Scientist: How does a nanobody grip a mostly helical surface where greasy side chains lie among amides and arginines? It has to cover the first kind without stranding the polar groups. The target is a MarR family winged helix-turn-helix transcriptional regulator from an unclassified Arthrobacter.

The target sequence: MPTPEEIALPVSSGDLISALGRLQAAEQRLAAALLRYMRLNQSDMRALNYLIECGNQGLVATPGAIAAHLHISTASTTKLLDRLQRAGHITRQAHPSDRRALAIAITPETHQAALRSVSSQQARRCRVAARLTPAERQAVMRFLDDMASEVEASESEPGGGET

The starting nanobody: QVQLVESGGRLVQTGGSLRLSCAASGDTFSTSVMGWFRQAPGKEREFVAAIMRSPGTTYYADSVAGRFTISRDNAKNTVALQMNSLKPEDTAIYYCAAGSLNLLVGFFLYWGQGTQVTVSS

Computed backbone of the complex, before any changes:
Amino acid sequence: MPTPEEIALPVSSGDLISALGRLQAAEQRLAAALLRYMRLNQSDMRALNYLIECGNQGLVATPGAIAAHLHISTASTTKLLDRLQRAGHITRQAHPSDRRALAIAITPETHQAALRSVSSQQARRCRVAARLTPAERQAVMRFLDDMASEVEASESEPGGGET
Amino acid sequence: QVQLVESGGRLVQTGGSLRLSCAASGDTFSTSVMGWFRQAPGKEREFVAAIMRSPGTTYYADSVAGRFTISRDNAKNTVALQMNSLKPEDTAIYYCAAGSLNLLVGFFLYWGQGTQVTVSS
Repeated sequence: MPTPEEIALPVSSGDLISALGRLQAAEQRLAAALLRYMRLNQSDMRALNYLIECGNQGLVATPGAIAAHLHISTASTTKLLDRLQRAGHITRQAHPSDRRALAIAITPETHQAALRSVSSQQARRCRVAARLTPAERQAVMRFLDDMASEVEASESEPGGGET
Repeated sequence: QVQLVESGGRLVQTGGSLRLSCAASGDTFSTSVMGWFRQAPGKEREFVAAIMRSPGTTYYADSVAGRFTISRDNAKNTVALQMNSLKPEDTAIYYCAAGSLNLLVGFFLYWGQGTQVTVSS
């Protein structure tokens, strides 16, 4: 019975594009699995990610800002925040510079769960990359860098640029 | 793009202490999480510690919890790792890393060149 090395076929450019598609699909399935594991719906996740981004920018997140970001009513925002607080993901706090407003913060437990997830994923991905030879890593690096550059160029012309 | 430069790695005796530092320059959006990984000879790179820019939440690998403390100075865009009660098993190249976080997916996209820590018996 031949080994893969004895019957290896050329890898076409189409095969590489198909492989990118399979990776993207796998990432989407992983994201869906993580939502189910964390018992979060899509709106919950969008709200929590907005809170993370506010922290990165030094902005204080308010219920009004969350409602605006998600494009939902104030009533829906209150229900969402009540659910997240009951689940232990957020707290409501006094706004640091406006005593009439509330500030919404992610709990330490939810931040730590996110950090644990990122750390675990990075370790697994490092193991996969370590299986490549140095020459293979260089070739993969060139391809991924070129694709990232192509995607970034398309970002400024999302309609396809007509060209 | 973010450039990360580590410093502080050196030879220390078992039980000693050492402080590593990492300076980040460039796009600060991509440093919402910073952390440290290490790689001992013949082993895979492993996670050590991470810290968020805000509110400064930390997370540690079990092997270093209680002995190492990660901290960051957001104004200087630096992260530090205070390493106490060092053991020979802590001998490794220590890499600073930075990336973005959301709750489903986060990547350490940028890596430093590494700094060598050697703990002698």

Colleague: All structures and binding effects here are computed, not measured. Numbering runs sequentially along each chain, without an antibody scheme. The binder's CDR2 and CDR3 loops supply much of the starting interface, helped by CDR1 and the framework.

Scientist: With Thr57→Val in CDR2, is the binder predicted to hold on more firmly?

Colleague: Yes, more firmly. Threonine rests against target His111, and valine keeps that contact while adding Gln112. Replacing a hydroxyl with a methyl probably suits this partly covered helix surface. Other contacts shift, with binder Trp111 reaching target Cys126 and binder Ser54 easing off target Gly55. Val57 carries forward.

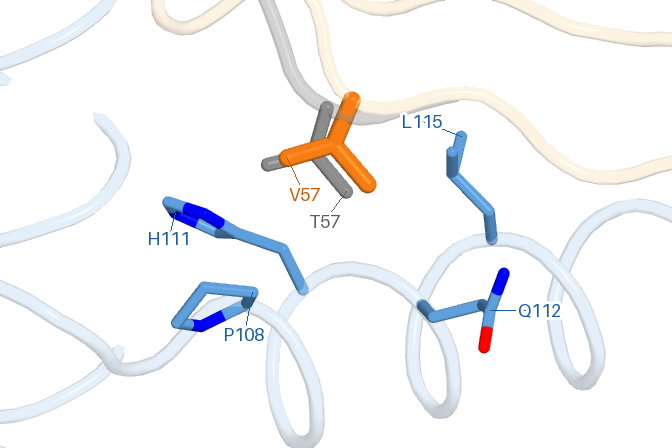
Thr57→Val, with the old side chain gray, the new one orange, and target Pro108, His111, Gln112 and Leu115 blue. These views use one predicted model apiece and draw its polar contacts as dashes; the text goes by what most predictions agree on, which may be fewer bonds.

Scientist: Pick the word for predicted binding after Ser54→Gly in CDR2: stronger or weaker?

Colleague: Weaker than the best design so far, so serine stays. Both residues only graze target Gly55 and Asn56, but neighbouring binder Arg53 loses its hydrogen bond to Asn56. Glycine's flexibility may unsettle the loop.

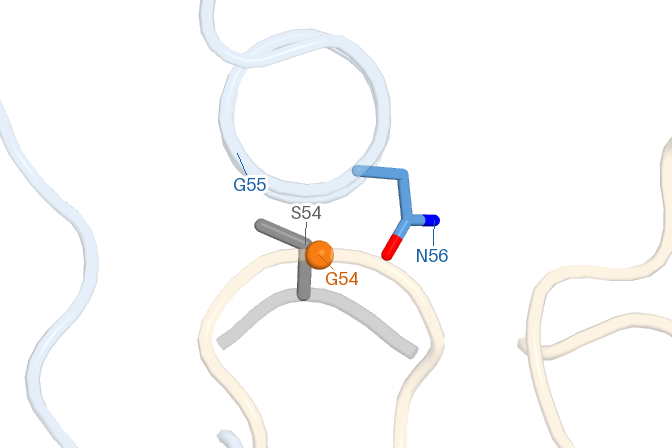
Ser54→Gly beside target Gly55 and Asn56.

Scientist: Tighter or looser predicted binding after Leu103→Phe in CDR3?

Colleague: Tighter. Leucine lies against target Met45, Leu48, Ile52 and Ala114. Phenylalanine trades Met45 for Leu40 and Thr110, keeping the backbone hydrogen bond to target Asn49. The larger, flat ring seems to fill this mostly hydrophobic pocket better. Phe103 joins Val57 in the best design so far.

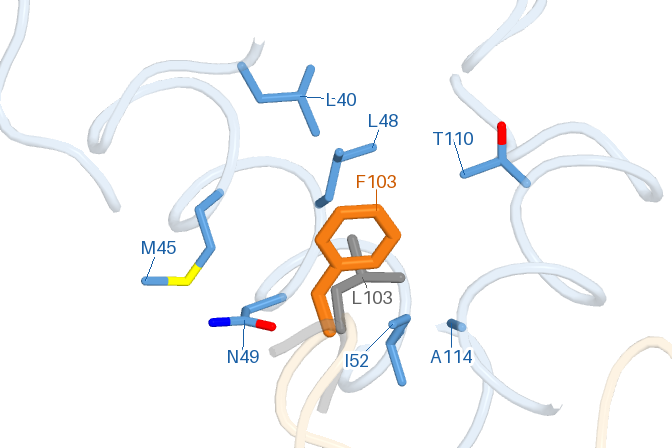
Leu103→Phe among target Leu40, Met45, Leu48, Ile52, Thr110 and Ala114.

Scientist: With Ser32→Leu + Leu104→Phe + Gly106→Ser, would you expect a stronger or weaker binder?

Colleague: Weaker, so none is kept. In CDR1, Leu32 meets target Asn56 as serine does. In CDR3, Leu104 contacts target Leu34, Ala114 and Ser117, with backbone hydrogen bonds to Ser117 and Gln121. Phe104 gives those up for Ala31, Leu35 and Met45. Binder position 106 exchanges its backbone bond to target Arg125 for contact with Val118. Lost backbone anchoring may be the cost, though no single substitution can be blamed.

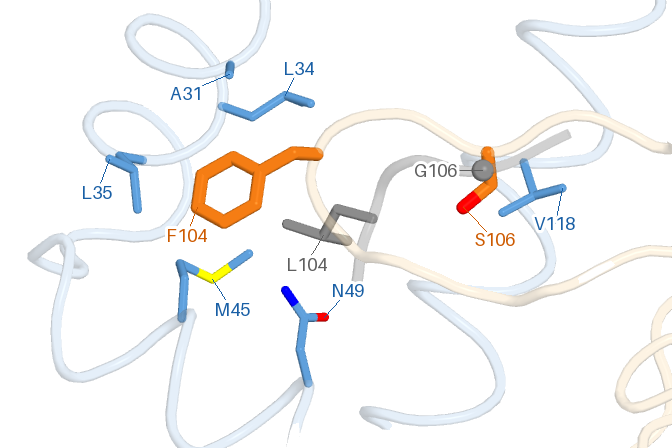
Leu104→Phe + Gly106→Ser near target Ala31, Leu35, Met45 and Val118, with the old binder laid onto the new pose.

Scientist: Would Tyr59→Ala in CDR2 give a firmer predicted hold?

Colleague: No, a less firm one. Tyrosine spans target Gln112, Leu115, Arg116 and Ser119, whereas alanine reaches only Leu115. A new backbone hydrogen bond from binder Tyr60 to target Arg116 apparently cannot replace the ring's broad coverage. Tyrosine stays.

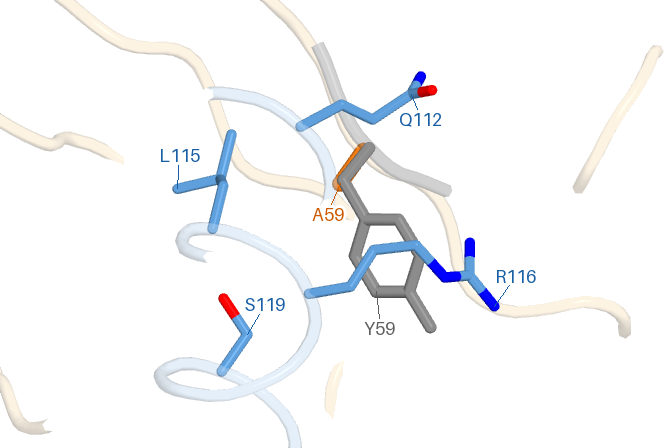
Tyr59→Ala facing target Gln112, Leu115, Arg116 and Ser119.

Scientist: Which word fits the modelled binding of the Asn102→Gln variant, stronger or weaker?

Colleague: Neither; about equal. This CDR3 asparagine hydrogen-bonds to target Asn49, while the longer glutamine simply leans on it. An exposed hydrogen bond competes with water, so this one may be worth little. Asn102 stays.

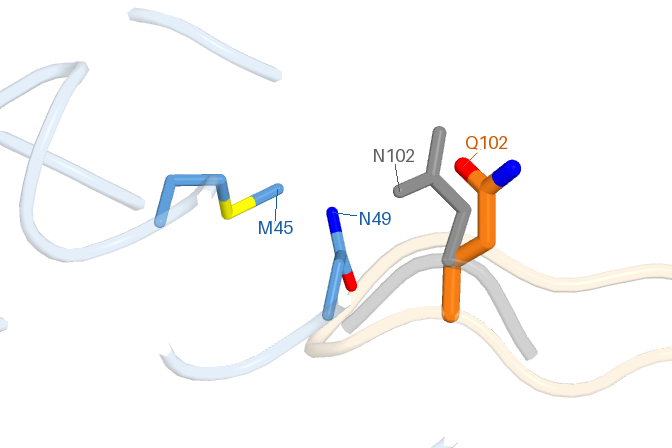
Asn102→Gln near target Met45 and Asn49.

Scientist: Is computed binding tighter or looser after Leu101→Glu in CDR3?

Colleague: Looser. Leucine sits against target Val118, while glutamate leaves it and only brushes Ile52. Binder Gly106 also loses its backbone bond to target Arg125. A carboxylate is costly to strip of water and probably suits this nonpolar patch poorly. Leucine remains.

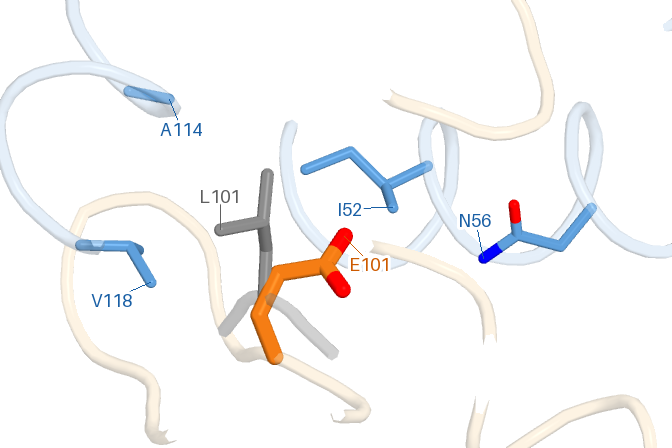
Leu101→Glu with target Ile52, Asn56, Ala114 and Val118.

Scientist: If Phe103→Trp is made, is the result predicted to be a stronger or weaker binder?

Colleague: Weaker. Tryptophan keeps the backbone bond to target Asn49 and gains Met38, Met45 and Ala113, but loses Leu40 and Ile52. Next door, binder Leu104 loses target Ala114 and Ser117. I infer a size optimum, where leucine underfills the pocket and tryptophan disturbs the loop. Phenylalanine stays.

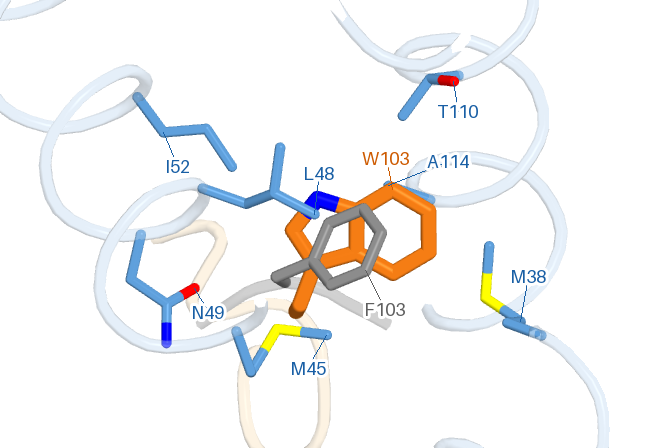
Phe103→Trp among target Met38, Met45, Leu48, Ile52 and Ala114.

Scientist: With Pro55→Glu in CDR2, is the binder expected to hold more firmly?

Colleague: No, far less firmly. Proline rests on target His111, which glutamate hardly reaches. Hydrogen bonds from binder Arg53 to target Asn56 and binder Asn102 to target Asn49 also disappear. Proline probably offers both a nonpolar face and a constrained turn, and it is retained.

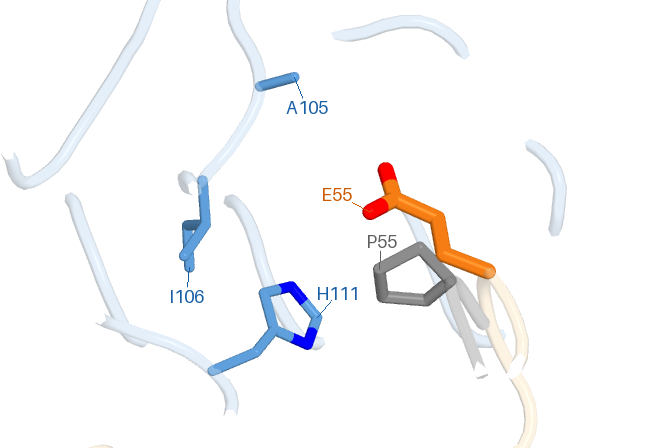
Pro55→Glu near target Ala105, Ile106 and His111.

Scientist: Choose a word for the Leu104→Lys variant's predicted binding: stronger or weaker?

Colleague: Weaker. Lysine gives up leucine's packing and its backbone bonds to target Ser117 and Gln121, merely skimming Ala31, Met45 and Asn49. Binder Gly106 and Phe107 both lose hold of target Arg125. The charge may resist burial and pull this stretch of CDR3 out of place. Leu104 stays.

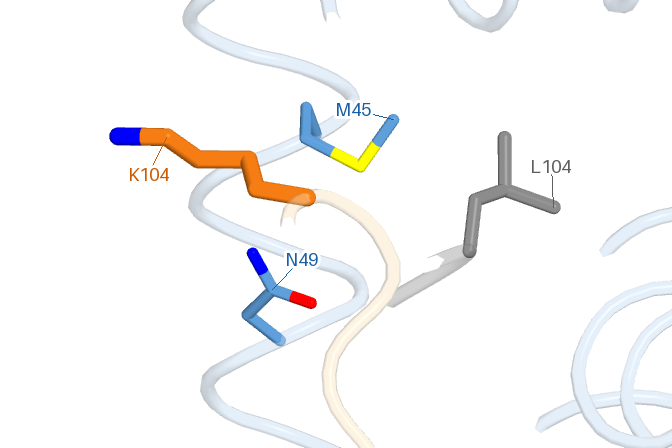
Leu104→Lys near target Met45 and Asn49, with the old binder overlaid on the new pose.

Scientist: Tighter or looser modelled binding after Thr58→Ile + Tyr59→Met + Phe108→Ile?

Colleague: Looser, so all are dropped. In CDR2, Ile58 preserves the backbone bond to target Gln112, but Met59 covers only Leu115 and Arg116 of tyrosine's footprint. In CDR3, Ile108 still touches target Gln122 but loses phenylalanine's backbone bond to it and the contact with Val118. Removing the aromatic rings plausibly thins the packing, though the effects cannot be separated.

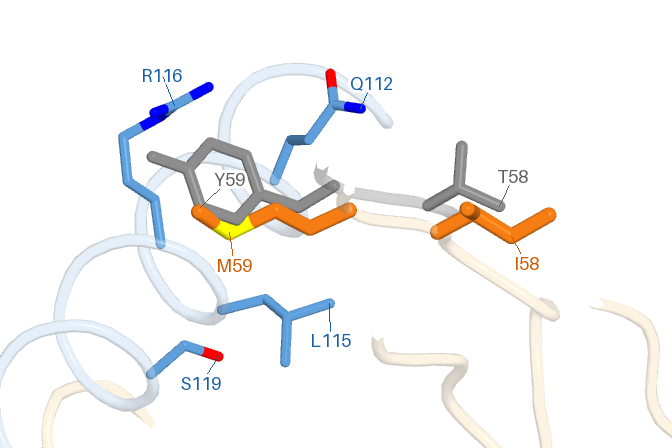
Thr58→Ile + Tyr59→Met facing target Gln112, Leu115, Arg116 and Ser119.

Scientist: Would you expect Ser32→Lys + Tyr59→Trp + Leu104→Thr to make a stronger or weaker binder?

Colleague: Weaker. Lys32 adds a salt bridge to target Glu53, but Trp59 loses target Ser119. Thr104 shifts to target Ala31 and Met45, without leucine's backbone bonds. The new charge pair apparently fails to offset the losses, though each substitution's share is unknown. None carries forward.

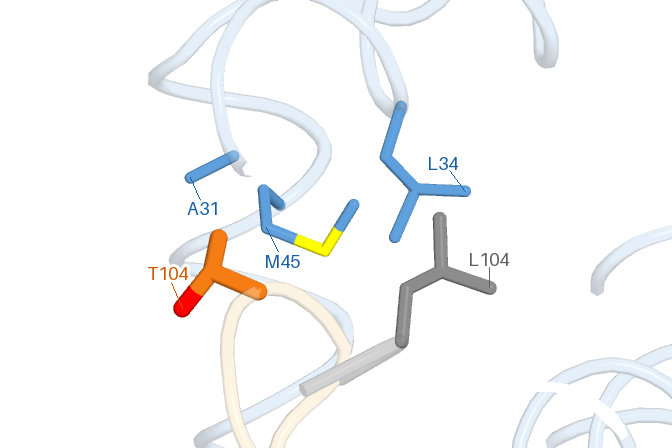
Leu104→Thr near target Ala31, Leu34 and Met45, with the old binder superimposed on the new pose.

Scientist: Does Phe29→Tyr + Pro55→Leu + Val57→Phe give a firmer predicted grip?

Colleague: No, a far less firm one, and the set is discarded. In CDR1, Tyr29 loses phenylalanine's contact with target Gln57. Binder Leu55 and Phe57 still meet target His111, but Phe57 misses Gln112. The same hydrogen bonds vanish as with Pro55→Glu, which suggests a role for proline in loop shape, although this variant does not isolate it.

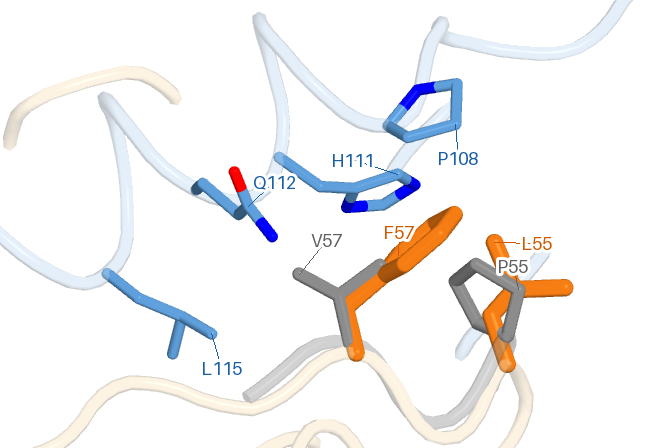
Pro55→Leu + Val57→Phe beside target Pro108, His111, Gln112 and Leu115.

Scientist: Stronger or weaker: which describes computed binding for Phe107→Leu in CDR3?

Colleague: Weaker. Phenylalanine lies against target Arg125, while leucine makes only glancing contact with it, Val118 and Gln122. An aromatic face can pair favorably with arginine, which may explain the preference. Phe107 remains.

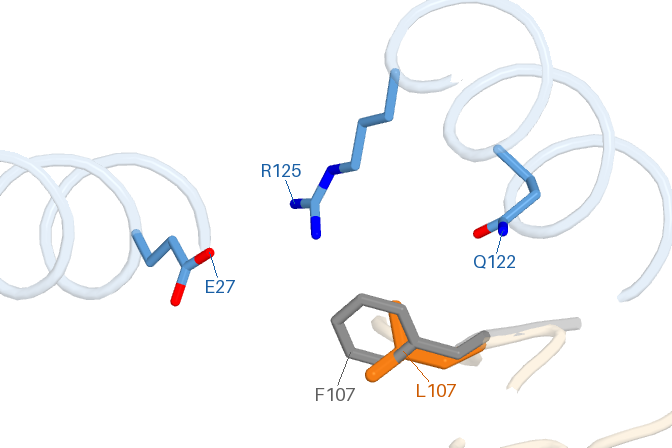
Phe107→Leu near target Glu27, Gln122 and Arg125.

Scientist: Tighter or looser predicted binding after Phe29→Ser + Ser54→Asn + Val105→Gly?

Colleague: Tighter. Where binder Ser54 only grazes target Gly55, Asn54 settles against it and hydrogen-bonds to its backbone. Ser29 gives up target Gln57, and CDR3 position 105 has little contact before or after. Binder Leu101 gains target Ala114 and Leu115. The amide's reach may help, and glycine may let CDR3 settle, but the credit belongs to the set. All three enter the best design so far.

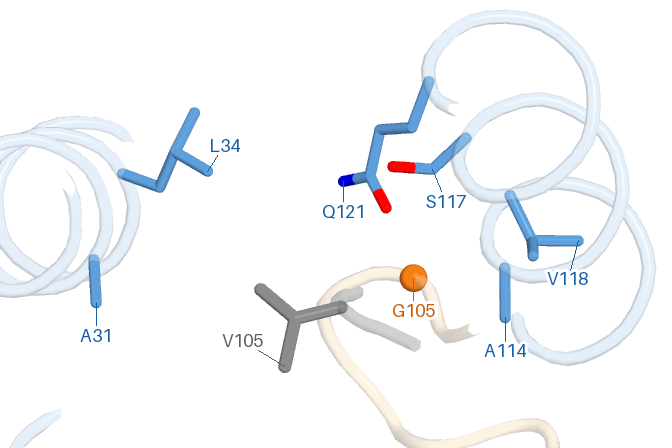
Val105→Gly among target Ala31, Leu34, Ala114, Ser117, Val118 and Gln121.

Scientist: If Val33→His is made in CDR1, would you predict a stronger or weaker binder?

Colleague: Weaker. Valine scarcely reaches target Leu115, whereas histidine contacts both Leu115 and Val118. However, binder Ser32 loses target Asn56, and binder Gly106 loses a backbone bond to target Gln121. The contacts don't clearly explain the result, though burying a polar ring may be costly. Valine stays.

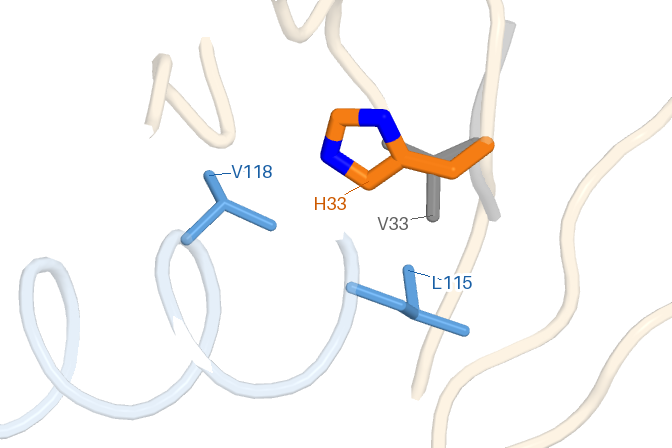
Val33→His beside target Leu115 and Val118.

Scientist: Which design comes out best overall?

Colleague: The one carrying Phe29→Ser + Ser54→Asn + Thr57→Val + Leu103→Phe + Val105→Gly. It is predicted to bind far better than the start, with a confidently modelled interface.

Its sequence: QVQLVESGGRLVQTGGSLRLSCAASGDTSSTSVMGWFRQAPGKEREFVAAIMRNPGVTYYADSVAGRFTISRDNAKNTVALQMNSLKPEDTAIYYCAAGSLNFLGGFFLYWGQGTQVTVSS

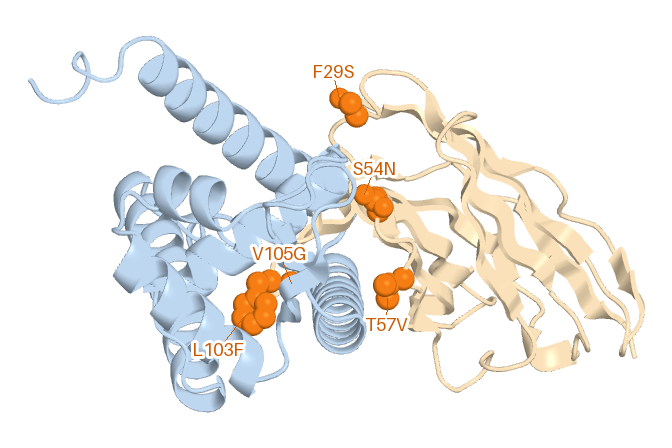
The final complex, with the target pale blue, the binder pale orange and side chains that differ from the start as orange spheres.

Scientist: So what does this target want from a binder?

Colleague: The predictions favor a hydrophobic CDR3 with well-fitted side chains. Binder Leu101 covers target Val118, Phe103 fills the pocket by target Leu40 and Leu48, and Leu104 meets target Leu34. Backbone hydrogen bonds tie that loop to target Asn49, Gln121, Gln122 and Arg125. Binder Phe107 supplies an aromatic face, as does Phe108, whose value is less certain.

In CDR2, they favor proline at 55, valine at 57 and tyrosine's broad ring at 59. Binder Asn54 is supported only together with Ser29 and Gly105.

They disfavor glutamate at binder positions 55 and 101, lysine at 104, glycine at 54, histidine at 33, and trimming the rings at 59 and 107. Extra bulk, such as tryptophan at 103, also looks unhelpful when it costs the neighbouring residues their packing and backbone hydrogen bonds.